Designing a nanobody against a Bacteroidota Fic family protein

The target, a Fic family protein or one domain of it: MVQQELAEPTLYSRVLKIVDEKARSRKEISTALNQLSISGQLNVTINSLLDHGLIEWTIPDVPHSPKQQYRITRKGQGFLDLLK

The starting nanobody: QVQLVESGGGSVQAGGSLRLSCVASGDIGGIFNLGWFRQAPGKEREGVAALNLLLARAYYADSVKGRFTVSLDNAKNTVYLQMNSLKPEDTALYYCAASKRLRIGSVEPSDFDYWGQGTQVTVSA

Computed backbone of the complex, before any changes:
Amino acid sequence: MVQQELAEPTLYSRVLKIVDEKARSRKEISTALNQLSISGQLNVTINSLLDHGLIEWTIPDVPHSPKQQYRITRKGQGFLDLLK
Amino acid sequence: QVQLVESGGGSVQAGGSLRLSCVASGDIGGIFNLGWFRQAPGKEREGVAALNLLLARAYYADSVKGRFTVSLDNAKNTVYLQMNSLKPEDTALYYCAASKRLRIGSVEPSDFDYWGQGTQVTVSA
């Protein structure tokens, strides 16, 4: 198989890079993507990254905290390193 | 459950082009790999192209590189296969497939969990 980079980044890779910089709330991630509101696609993307352990909650005891943020995990950082 | 529906197959003369579409629906959260496979009569199913959504990378079989391009319209949950400079050897039933596994560069059928019904591509000399 011959490898080739896509012309445009995916939503997964964009979100992962955003939270790699520092922990972010859903709203902060949405703003960084230039979205006016949190989209259903963004929610699906965040939940998928959480489910696979690529990002994690900063407040795991209170999943719906209004102060909840998401930070990259070591596993998530490992995938970002493959982009370098 | 993930549903994949291919379309865009047909008959074309050698040198022509076709664009295949695959619409994903259902429980599509967590899909990280999408792929195009093909199977000609009397042959095993083979990988044609794959897309890793986490890495934003496309992978192509050597036989199609430079002629085929995979792309994604995330808003429509649709993956495309643009097939240019088609050859009679490209004649096959083309399948779309998806995987929720975090695999890199895989075009093995066993690494994909969800499959479409296929769309026929026929290239005449």

The site combined the target's N-terminal strand (V2 to E5), loop residues L6 and T10, and a helical surface including Y12, V44, S48, H52, F79, L82 and L83. Both chains are numbered sequentially, without an antibody numbering scheme. All structures and binding outcomes here were predicted by computation, and none came from an assay. Each variant was built on the best design so far, the incumbent, and compared with it.

Our model suggested that R57K/L102W, in CDR2 and CDR3, hindered recognition of the target. Neither this variant nor the starting nanobody could be placed reliably, so contacts could not explain the result.

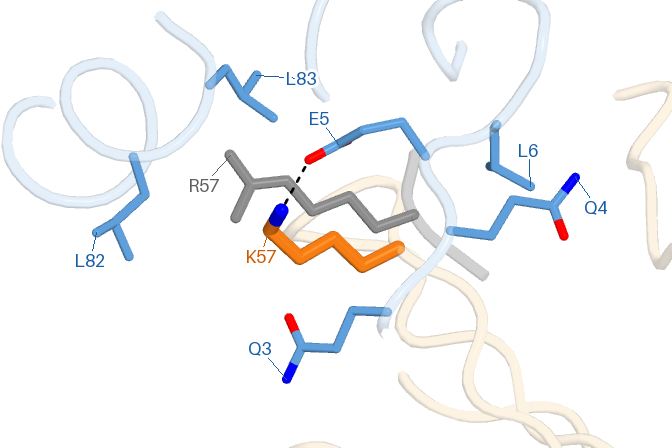
R57K near target Q3, E5 and L82, with the old side chain gray, the new one orange and target residues blue. Throughout, dashed lines are the polar contacts of just the one model drawn; the text goes by what most predictions agree on, which may be fewer bonds.

In this binder, L53R/A56I/Y59H/L102I was predicted to reduce binding. It added charge and bulk to CDR2 and reshaped a CDR3 side chain, but the binding mode stayed uncertain. The starting design remained the incumbent.

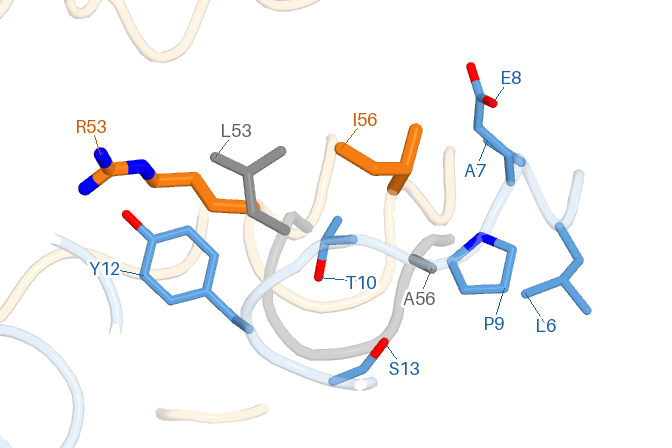
A56I and L53R near target L6, T10, Y12 and S13.

G29V, in CDR1, was evaluated for its effect on binding, and the prediction was favorable. The nanobody now took up a defined position, with its V29 against target V44, N47 and S48. Valine probably supplied a small packing surface for this helix, and may also have stiffened the loop. G29V was carried forward.

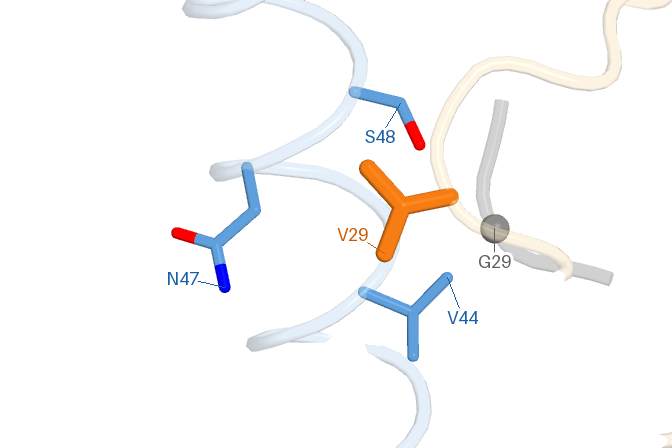
G29V near target V44, N47 and S48.

It seemed that L102S, in CDR3, left predicted affinity lower. The leucine had rested against target H52 and F79, and with serine the complex became uncertain. This incumbent may have depended on that packing against aromatic rings, and leucine stayed.

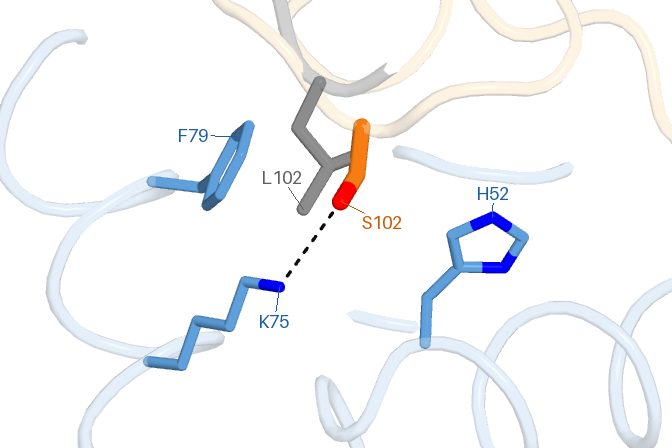
L102S near target H52, K75 and F79.

Against the incumbent, N52H/R103D was predicted to make a better binder. Neither position, in CDR2 and CDR3 respectively, touched the target consistently before or after. Elsewhere, binder L54 gained contact with target Y12, and binder L102 with target L54, while CDR1 lost some contacts. The benefit was presumably indirect, and both mutations were kept.

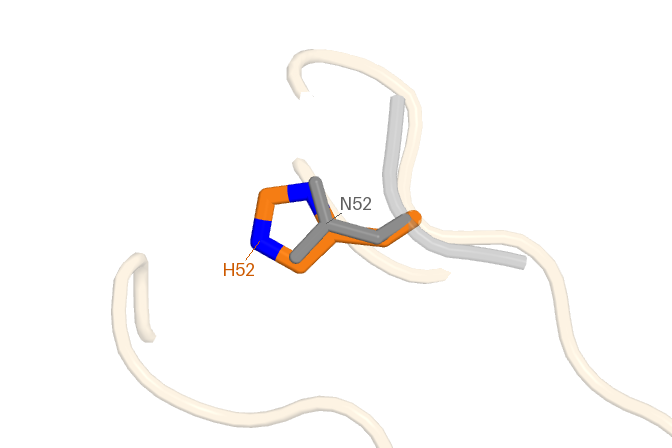
N52H, with no target residue near enough to draw.

Our model suggested that G30S/F32Y/L51F/L55P greatly hindered recognition. In CDR1, the G30 backbone had hydrogen-bonded to target S48, and F32 had lain against target Y12, S48 and H52. In CDR2, L51 and L55 had met target L6 and L82, respectively. No reliable placement survived. Added bulk or proline's constrained backbone could have been responsible, and the set was dropped.

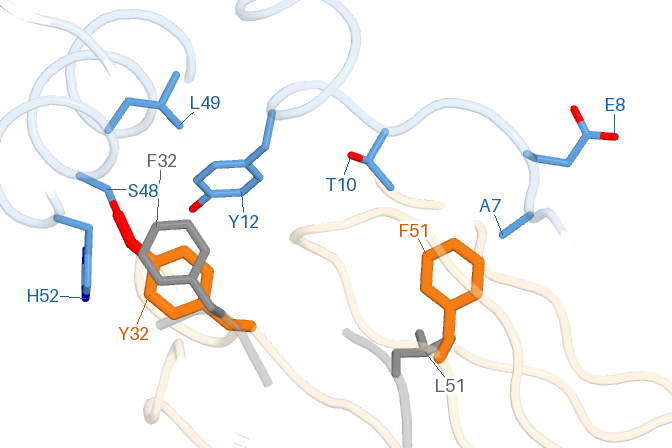
F32Y and L51F near target T10, Y12, S48 and H52.

In this binder, I28Y/Y59N reduced predicted binding and was discarded. Tyrosine at CDR1 position 28 still met target V44. In CDR2, Y59 had covered target M1 and Q3, whereas asparagine reached only Q3. Losing the broad ring along the strand may have been the cost, though neither mutation was tried alone.

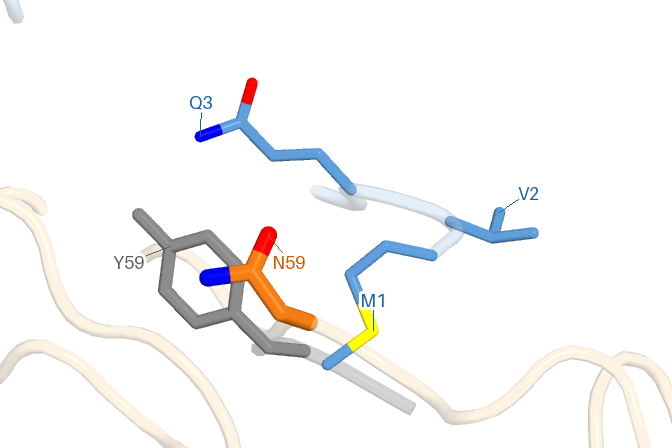
Y59N near target M1, V2 and Q3.

V29G/E108R was evaluated next, and the computed effect on binding was unfavorable. Glycine only grazed target V44 and S48, where valine had packed, and binder I28 and F32 lost contacts with the same helix. CDR3 position 108 made no lasting contact with either charge. This was consistent with valine supporting CDR1, and the incumbent stood.

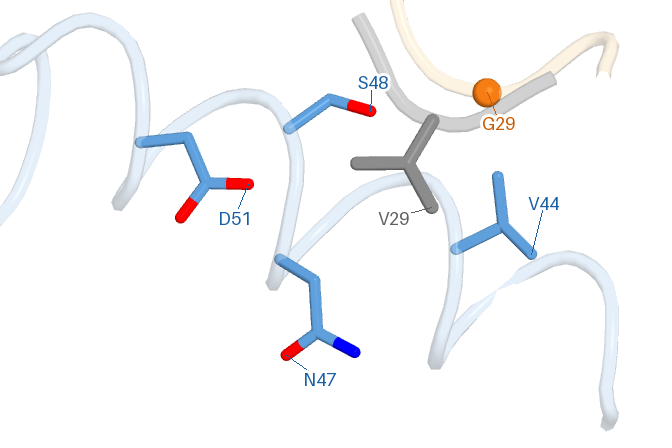
V29G near target V44, N47, S48 and D51.

It appeared that A56G/R101D/S106G/D113A left modelled affinity higher. CDR2 position 56 kept its backbone hydrogen bond to target L6, while binder L54 and L55 gained contacts with target S13 and L83, respectively. In CDR3, position 106 still only brushed target M1, and 101 and 113 still had no stable partner. Glycine may have let CDR2 settle closer, but no mutation could be credited alone. All four were carried forward.

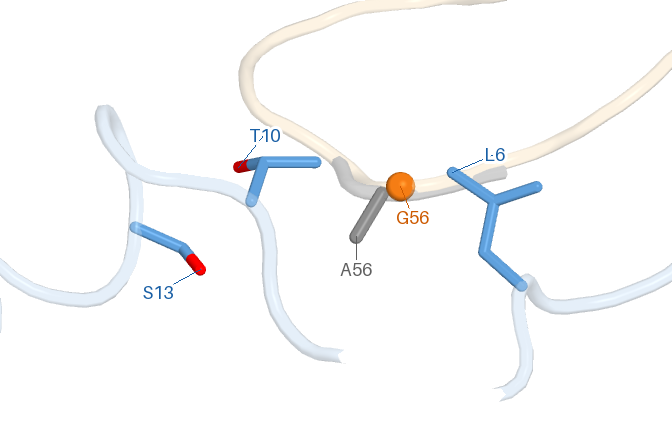
A56G near target L6, T10 and S13.

Against the new incumbent, L54G/L55Y was predicted to make a far poorer binder. Binder L54 had contacted target Y12, S13 and F79, and binder L55 had contacted target L82 and L83. The variant could not be placed with confidence and was set aside. Removing one leucine and enlarging the other probably spoiled the fit to this largely hydrophobic patch.

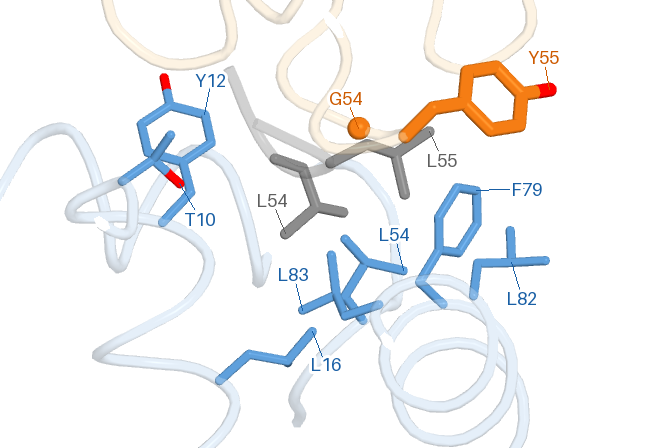
L54G/L55Y laid onto the earlier design's pose, near target Y12, F79, L82 and L83.

Our model suggested that L102S/G105K, both in CDR3, enhanced recognition. Serine kept contact with target F79 but gave up target H52 and L54, and lysine made only a glancing new contact with target M1. These contacts did not explain the gain. Since L102S alone had fared worse earlier, either the lysine or the intervening mutations presumably changed the balance. Both were kept.

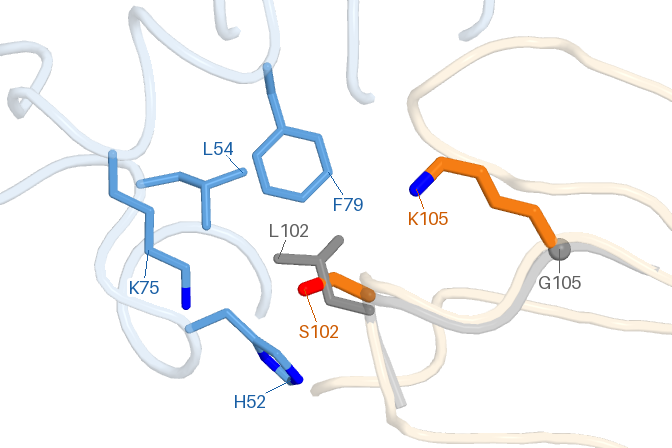
L102S/G105K, shown with target H52, L54, K75 and F79.

In this binder, I31V/E108R was expected to reduce binding. CDR1 position 31 retained its backbone hydrogen bond to target Y12, and position 108 still lacked a stable partner. Framework N74 lost target L11, while binder L55 gained target F79. The contacts offered no clear cause, and the pair was dropped.

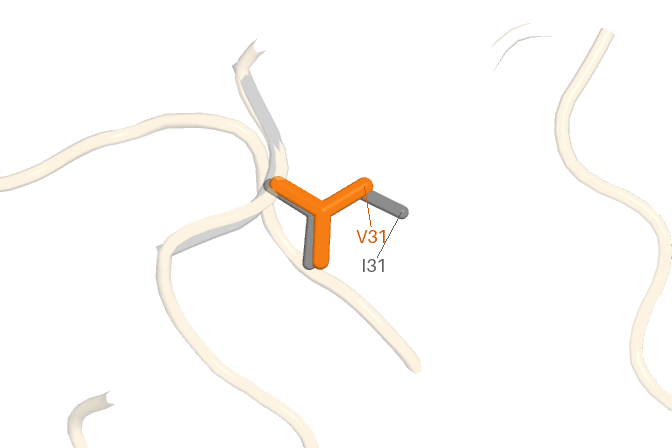
I31V, with no target residue within drawing distance.

V29G/G56A was evaluated for binding, and the prediction was strongly unfavorable. Binder V29 had touched target N47, and G56 had paired with the backbone of target L6. Restoring both starting residues left no dependable binding mode, perhaps by disturbing CDR1 and CDR2 together, although alanine had supported that backbone bond before. The incumbent was retained.

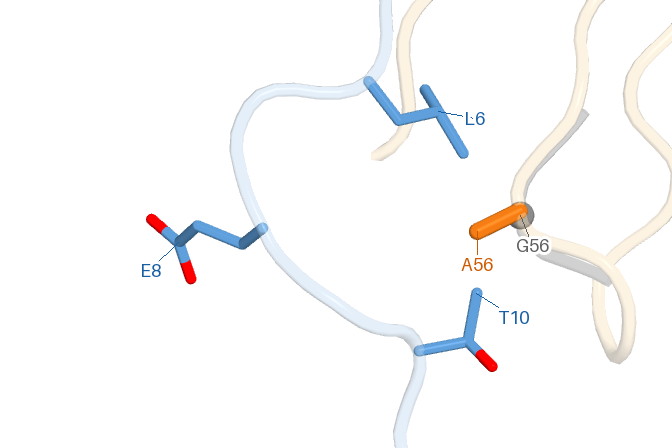
G56A near target L6, E8 and T10.

It seemed that I28T left predicted affinity about where it was. Isoleucine had packed against target V44, whereas the smaller, polar threonine only skimmed target V44 and S48. Framework N77 gained contact with target Q41. Close packing at position 28 therefore looked dispensable, but without a clear gain isoleucine stayed.

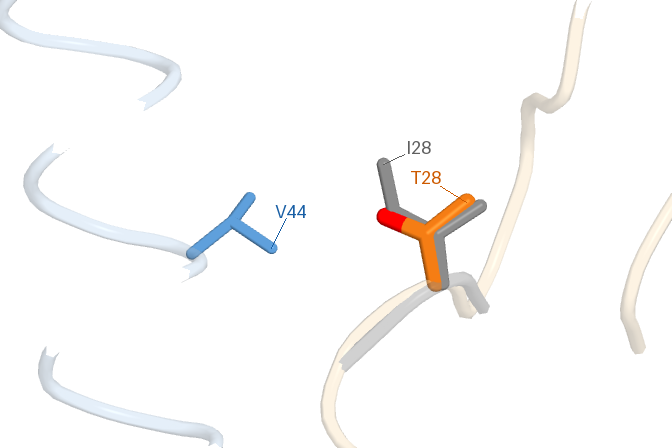
I28T near target V44.

Against the incumbent, L55Y/G56S was predicted to make a much poorer binder. Yet tyrosine kept target L82 and L83 and added F79, while serine kept the backbone bond to target L6 and added hydrogen bonds to target T10 and S13. The losses lay nearby: binder L54 lost its backbone bond to target T10, and binder R57 lost both its salt bridge to target E5 and its bond to the target L82 backbone. The larger side chains may have shifted CDR2 at their neighbors' expense. Neither was kept.

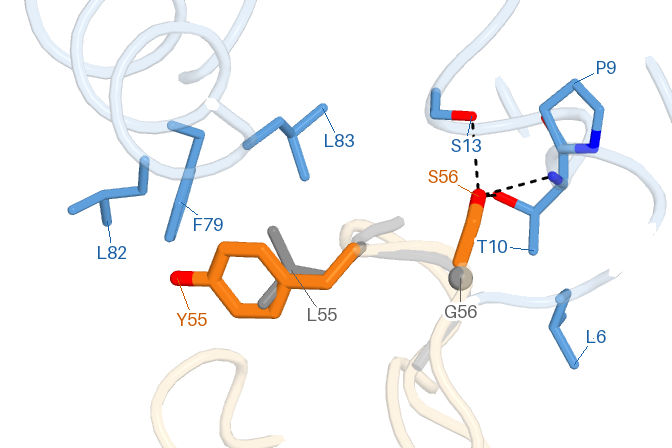
G56S and L55Y near target L6, T10, S13, F79, L82 and L83.

Our model suggested that I28F/L53M/L54F/R57N severely hindered recognition. Binder I28 had met target V44, binder L53 and L54 had both contacted target Y12, and R57 had paired with target E5. The variant had no trustworthy placement and was rejected. Asparagine could not replace arginine's charge or reach, and phenylalanine may have crowded the interface, but the causes could not be separated.

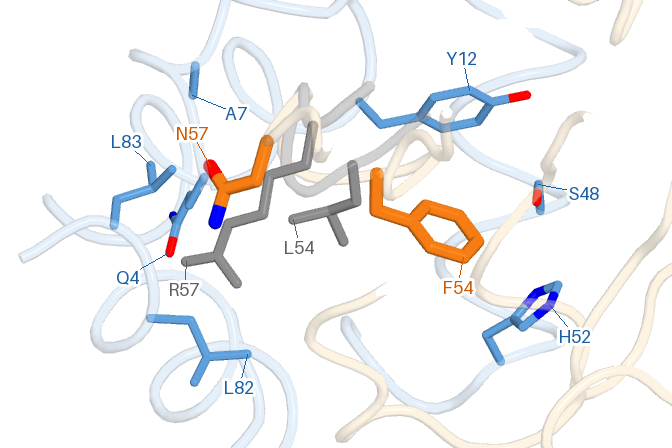
L54F and R57N near target Q4, Y12, H52 and L82.

In this binder, L54Q sharply reduced predicted binding. The leucine had nestled against target Y12, L16 and F79, with its backbone bonded to target T10. With glutamine, the nanobody could no longer be positioned reliably. A polar amide was probably a poor match for these hydrophobic neighbors, and leucine was retained.

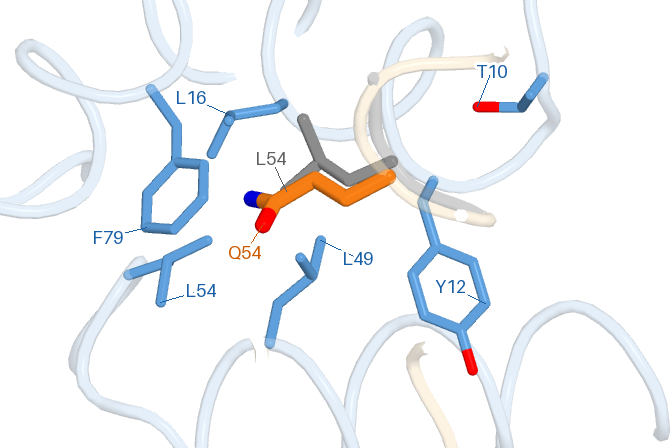
L54Q laid onto the earlier design's pose, near target T10, Y12, L16 and F79.

The best design overall carried G29V/N52H/A56G/R101D/L102S/R103D/G105K/S106G/D113A. It was predicted to bind far better than the start, with a confidently modelled interface.

Its sequence: QVQLVESGGGSVQAGGSLRLSCVASGDIVGIFNLGWFRQAPGKEREGVAALHLLLGRAYYADSVKGRFTVSLDNAKNTVYLQMNSLKPEDTALYYCAASKDSDIKGVEPSDFAYWGQGTQVTVSA

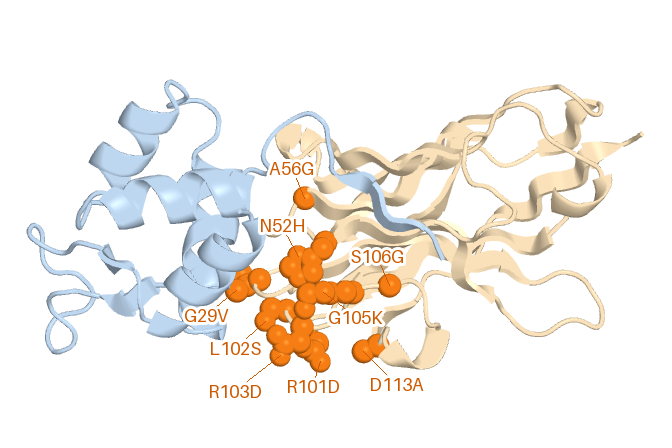
The final complex, with the target pale blue, the binder pale orange and side chains that differ from the start as orange spheres.

For this target, the predictions favored an interface centered on CDR2. Binder G56, A58 and framework Y60 paired backbone to backbone with target L6, Q4 and V2, while leucines at 53, 54 and 55 covered target Y12, L16, F79, L82 and L83. The case for leucine was clearest at 54, where a polar replacement was tried alone. Glycine at 56, a long positive side chain at 57 for target E5, and an aromatic ring at 59 also appeared preferable, though only on evidence from combined mutations.

In CDR1, the predictions favored valine over glycine at 29, alongside backbone hydrogen bonds from 30 and 31 and aromatic packing by F32. Position 28 tolerated threonine, and the preference at CDR3 position 102 depended on the surrounding sequence. The predictions argued against removing the hydrophobic side chain at binder position 54, and against enlarging 55 and 56 together, where new contacts came with the loss of a backbone bond and the salt bridge next door.